The surface this nanobody covers on its target, a DUF1858 domain-containing protein from Clostridia, is largely helical. Proline, alanine and phenylalanine side chains form a nonpolar patch, bordered by polar residues and a neighboring loop.

Target sequence: MMTSVTKDTLIGEVLQADQTTAPFFFEMGMHCLGCPASAGESLEEACMVHGVPVQELIDKLNAHMSR

Starting nanobody: EVQLVESGGGLVQPGGSLTLSCAASGFTDDPYIDAWYRQAPGKKRELVAGIDLDDDAFYDDSVKGRFTISRDNAKNSVYLQMNSLRAEDTAVYYCARFILLSNGGFYAVWGQGTLVTVSS

Backbone model:
């Protein structure tokens, strides 16, 4: 069971591990999530596109998934 | 047409309380996750609280112990009880519903927002 993510983790892997992570991705302004186009993006790739520091997202996801 | 409509915002003194409501209409039977976000002027939108498919709630650390998210399925409504309000809670608050798609993805619907101002 996945309990932590890194910059190379794919969005689809995070969602498959914990669907309640979806709201953190929508903070960045995504319109849909987990579709074929987005599920294969790494966290680093998505954060680069949306101008978000990847470590901020990683920290939030890891904190949320360990709760 | 699917719609989320927020209400309950207003001006309140520090230490005060407000309850925000989000009325949902036009949605299908698909499963969903509901959340509240906020955006202060000049800042990015941030997640405040969410409530999952099983009615389990989760919160941003800055609001834990002060805010409570809840859902009334009979009224198709989501609530945010805000207690011990601080000036830093001043923002436009948005509710969101994330519809689970059959392929495992999510589609988001957003409300128009309700303003909360915490000031002396």
């Amino acid at each position: 069971m996945m309990t932590s993510v890194t910059k190379d983790t794919l969005i689809g892997e995070v969602l498959q591990a914990d669907q309640t992570t979806a709201p953190f991705f929508f903070e960045m302004g995504m319109h849909c999530l987990g579709c074929p186009a987005s599920a294969g993006e790494s966290l680093e790739e998505a954060c680069m596109v949306h101008g978000v520091p990847v470590q901020e997202l990683i920290d939030k996801l890891n904190a949320h998934m360990s709760r | 047409e699917v719609q989320l409509v927020e209400s309950g915002g207003g001006l309140v003194q520090p230490g005060g309380s407000l309850t925000l409501s989000c009325a949902a209409s036009g949605f299908t039977d698909d499963p969903y996750i509901d959340a509240w976000y906020r955006q202060a002027p000049g800042k990015k939108r941030e997640l405040v609280a969410g409530i999952d498919l099983d009615d389990d709630a989760f919160y941003d650390d800055s609001v834990k112990g002060r805010f409570t998210i809840s859902r009334d399925n009979a009224k198709n409504s989501v609530y945010l009880q805000m207690n011990s309000l601080r000036a830093e809670d001043t923002a436009v608050y948005y509710c969101a519903r994330f519809i689970l798609l059959s392929n495992g993805g999510f589609y988001a619907v957003w409300g128009q927002g309700t303003l909360v101002t915490v000031s002396s």

Numbering is sequential along each chain, rather than by an antibody scheme. At the outset, binder F58 in CDR2 lies against target T20, P23, H64 and R67, while F98, F106 and A108 in CDR3 gather around target F26. Binder framework residues Y37, R45 and L47 add hydrogen bonds.

All structures and binding effects here are computed, and only experiments could confirm them. Each variant is built on and compared with the reference, the best design so far, and its changes are kept only if it improves on that design.

With F58S and N103S, predicted affinity falls sharply, and no reliable binding arrangement emerges. Serine cannot fill the space that the F58 ring occupies against target P23 and H64. Binder N103 only grazes target G34, so the missing ring is the likelier cause, though the changes are not separated.

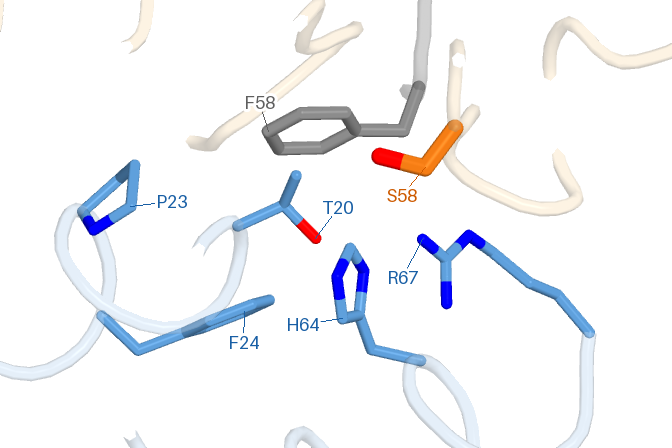
F58S beside target T20, P23, H64 and R67, with the old side chain gray, the new one orange and target residues blue. Only one of the repeated predictions is pictured each time, with dashes for its possible hydrogen bonds; some don't hold up in repeat predictions, and the text doesn't count them.

The L53I and F58I variant loses much of its predicted affinity and has no dependable placement. Binder L53 has no lasting contact to lose, which suggests that position 58 needs more than hydrophobicity: branched isoleucine does not reproduce a flat ring.

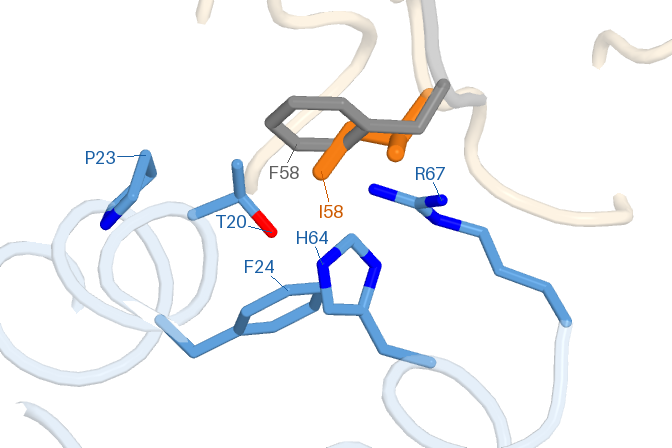
F58I with target T20, P23, H64 and R67.

Carrying G105I, the binder is expected to attach more firmly. The CDR3 glycine only brushes target L33 and G34, whereas isoleucine reaches target C35, plausibly burying more of that loop. Elsewhere, binder D52 gains a salt bridge to target R67. This variant becomes the reference.

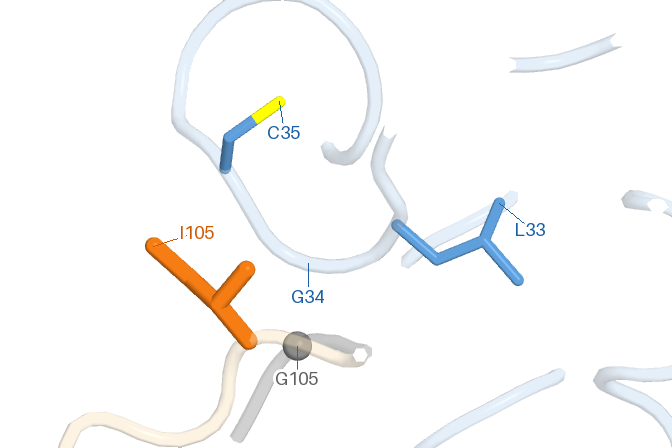
G105I beside target L33, G34 and C35.

D52E leaves the modelled complex about as stable as before. Either acid rests on target T20 and pairs with R67, and an added salt bridge from binder D56 to that arginine brings no evident benefit. The reference keeps D52.

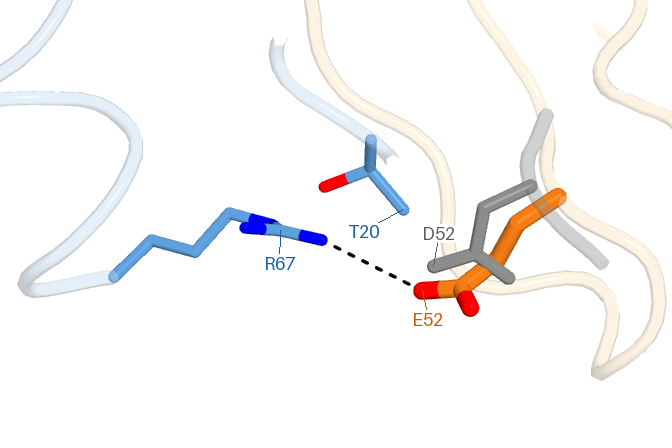
D52E with target T20 and R67.

The F98R variant's predicted grip is far looser, with no trustworthy bound structure. Binder F98 covers target P23 and F26, and arginine probably pays heavily for bringing a charge onto this nonpolar surface.

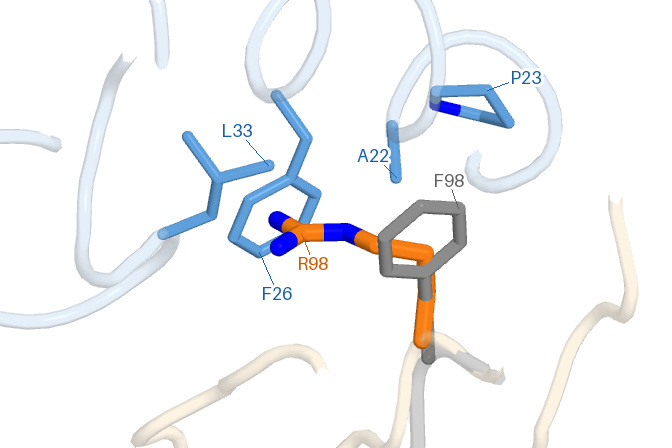
F98R near target A22, P23, F26 and L33.

With F58Y and F98Y, computed affinity drops steeply, and the binder's placement becomes uncertain. In the reference, F58 meets target P23, F24, H64 and R67, and F98 meets P23 and F26. Both rings survive, so the added hydroxyls may be hard to accommodate at one site or both.

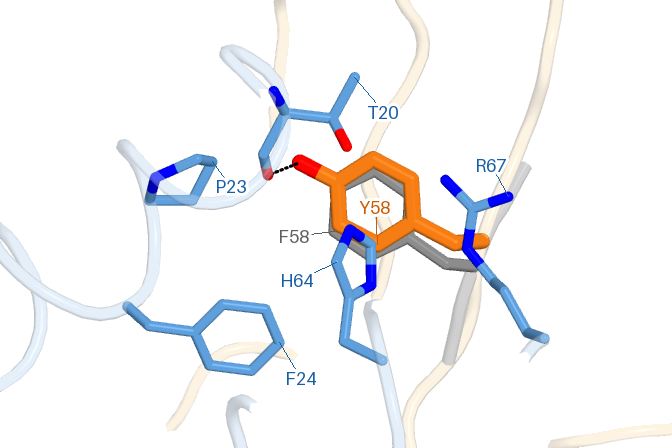
F58Y among target P23, F24, H64 and R67.

The F58Q variant suffers a large predicted loss of affinity and finds no convincing fit. This single change isolates position 58: a flexible, polar amide apparently cannot replace the ring against target P23, F24 and H64.

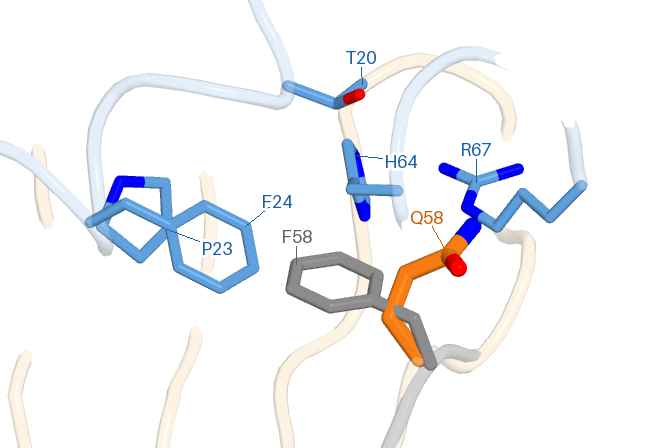
F58Q with target P23, F24, H64 and R67.

Carrying F58Y and F106Y, the binder is predicted to hold less firmly. Binder Y58 gains a hydrogen bond to the backbone of target T20 but gives up packing against P23. Binder Y106 retains the phenylalanine's contacts and adds target L15. The exchange at 58 looks the more costly, although neither change is tested alone.

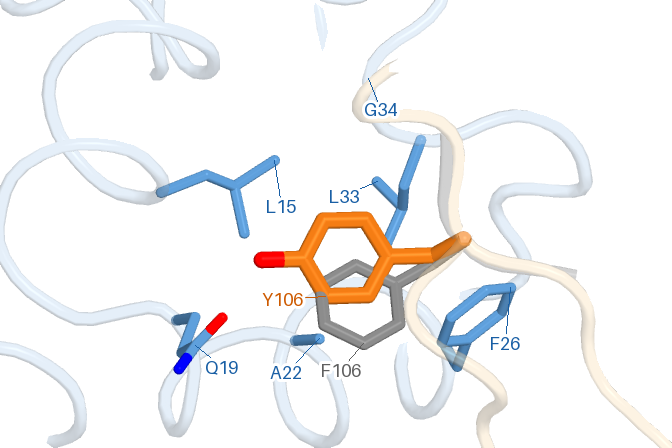
F106Y beside target L15, Q19, A22, F26 and L33.

Together, F98R and F106L greatly destabilize the modelled complex, leaving its geometry unresolved. Leucine removes a ring that spans target Q19, A22, F26 and L33, but F98R is already very damaging alone, so we learn little about position 106.

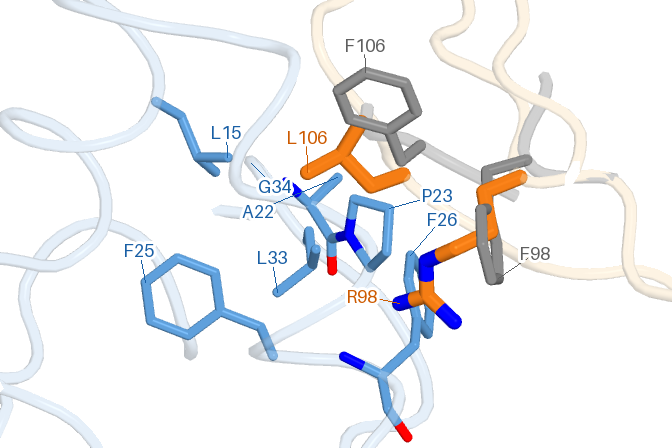
F98R and F106L near target A22, P23, F26 and L33.

The grip of the F58S and G104V variant is computed to be much looser, with no settled binding position. Binder G104 only skims target L33 and G34. Valine could strain CDR3, but losing the F58 ring may be explanation enough.

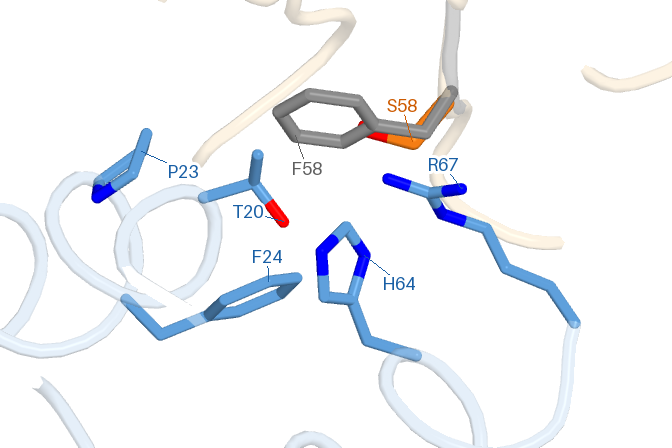
F58S beside target P23, F24, H64 and R67.

With F98I and A108P, predicted affinity rises. Isoleucine keeps the contacts with target P23 and F26 and adds A22, so position 98 need not be aromatic. Proline, like alanine, rests against target F26 and may stiffen CDR3. Binder Y37 gains packing against target P23 and F26, while the salt bridge from D52 to target R67 disappears. The credit cannot be divided, and both changes join G105I in the reference.

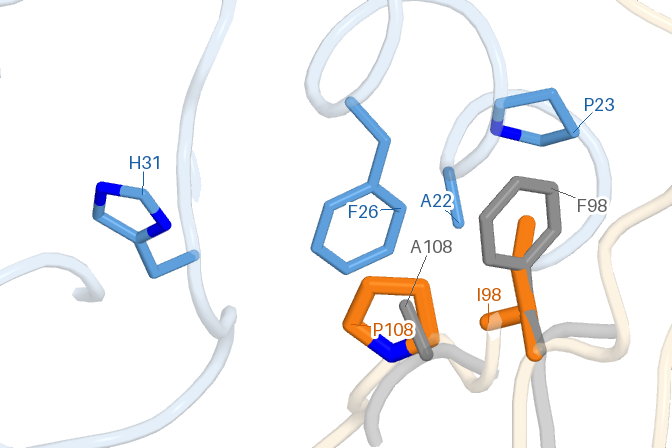
F98I and A108P with target A22, P23, F26 and H31.

The F106E variant loses a great deal of computed affinity and cannot be placed reliably. Binder F106 nestles among target L15, Q19, A22, F26 and L33, with a hydrogen bond between its backbone and that of L33. A carboxylate is presumably ill suited to this mostly nonpolar site.

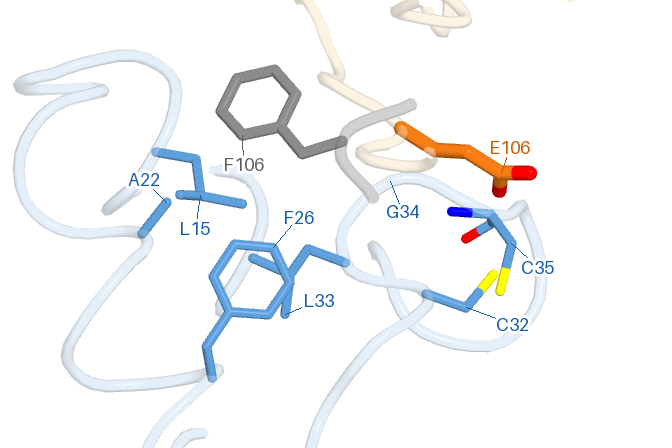
F106E among target L15, A22, F26 and L33.

Carrying F58G and F106Y, the binder is expected to attach far less firmly, and no clear arrangement appears. Glycine removes the whole side chain covering target T20, P23 and H64. Given the earlier substitutions at 58, this is a stronger suspect than the tyrosine.

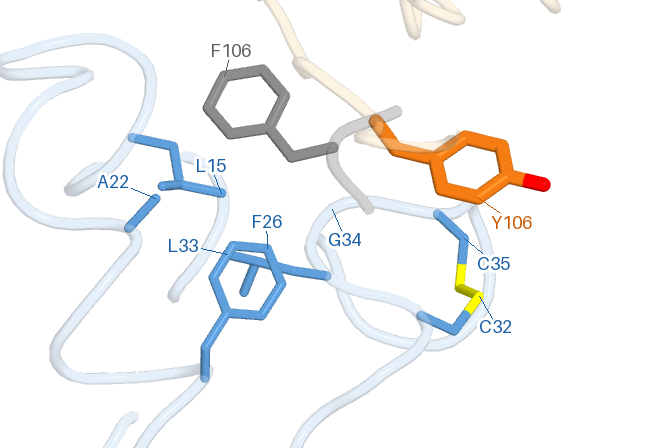
F106Y near target L15, A22, F26 and L33.

P108M destabilizes the predicted complex. Methionine still touches target F26, but binder Y37 no longer does, and the return of the salt bridge from D52 to target R67 does not compensate. Proline's compact, rigid ring may help organize the packing here.

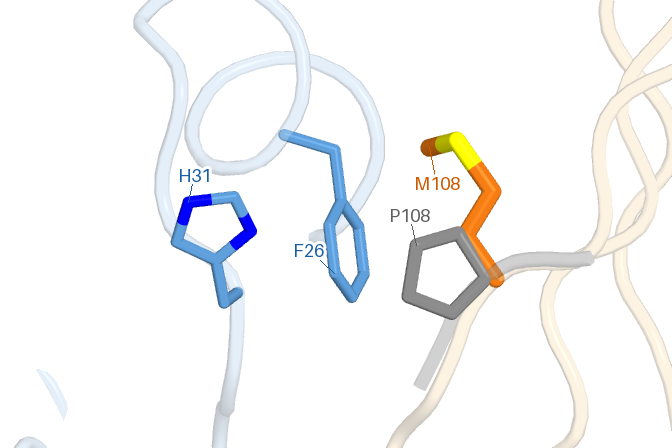
P108M beside target F26 and H31.

The I33F variant's modelled grip is looser than the reference's. In CDR1, phenylalanine keeps the contact with target T20 and extends to Q19, while binder I98 loses target A22. The larger side chain may shift the central packing, so reaching more of the target need not help.

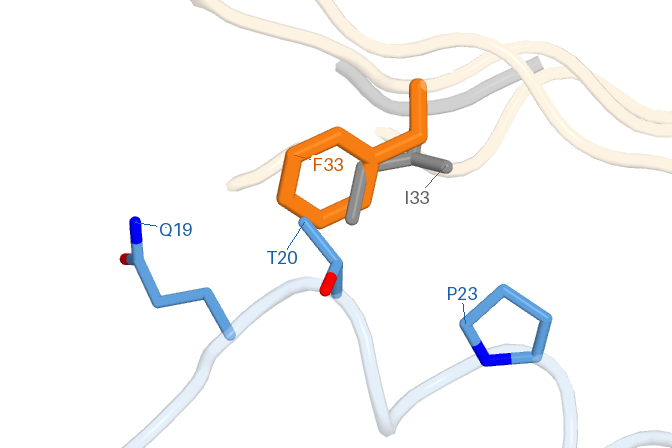
I33F with target Q19, T20 and P23.

With L100I and F106Y, computed affinity increases. Isoleucine lies against target Q19 as leucine does. Tyrosine preserves the ring's packing and the backbone bond to target L33, and adds a hydrogen bond to Q19. That bond is a plausible contributor, but L100I may matter too. Both enter the reference.

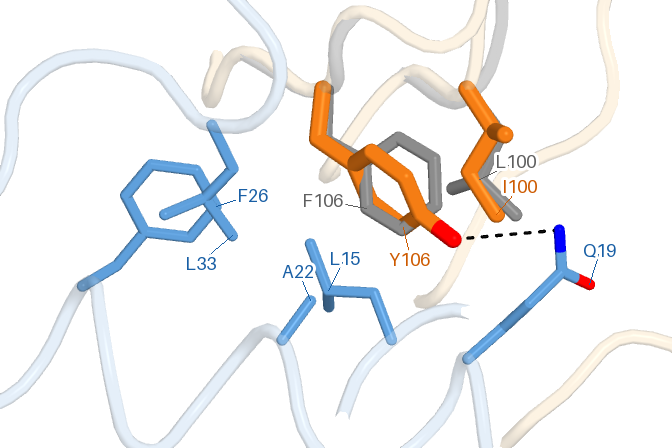
L100I and F106Y beside target L15, Q19, A22, F26 and L33.

The I98L and Y106F variant loses predicted affinity. Leucine touches target A22, P23 and F26 just as isoleucine does, whereas phenylalanine forfeits the hydrogen bond to target Q19. This supports a role for the hydroxyl without excluding an effect of shape at 98.

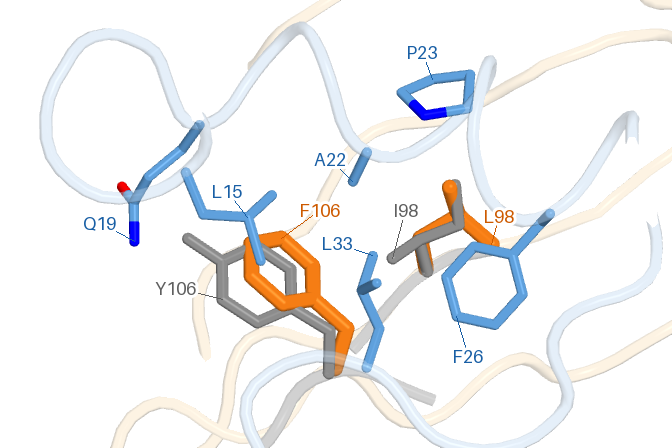
I98L and Y106F with target Q19, A22, P23 and F26.

The best design overall carries F98I, L100I, G105I, F106Y and A108P, all in CDR3, and is predicted to bind far better than the starting nanobody.

Final sequence: EVQLVESGGGLVQPGGSLTLSCAASGFTDDPYIDAWYRQAPGKKRELVAGIDLDDDAFYDDSVKGRFTISRDNAKNSVYLQMNSLRAEDTAVYYCARIIILSNGIYYPVWGQGTLVTVSS

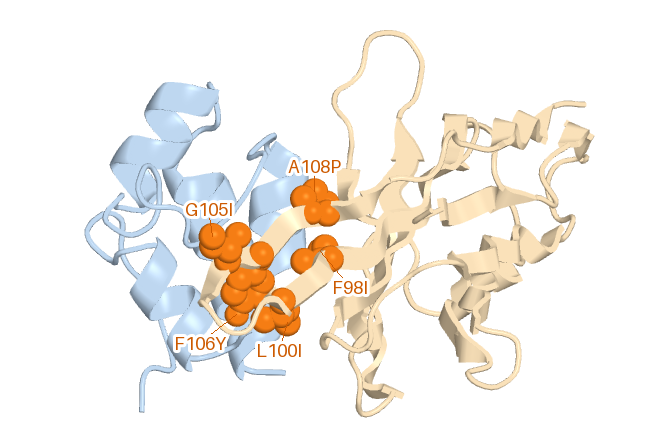
The final complex, with the target pale blue, the binder pale orange and side chains that differ from the start as orange spheres.

The predictions favor close nonpolar packing over target A22, P23 and F26, with hydrogen bonds around it. On the binder, that means phenylalanine at 58, a nonpolar residue at 98 and an aromatic ring at 106. The preferred pairings are I98 with P108, and I100 with Y106, whose hydroxyl can reach target Q19. Binder I105 extends the packing to target C35. Framework Y37, R45 and L47 keep their hydrogen bonds to the target, though their importance is untested.

The predictions argue against charge at binder positions 98 and 106, against bulkier residues such as phenylalanine at 33 or methionine at 108, and against replacing F58, since every variant lacking it fares worse, even with tyrosine in its place.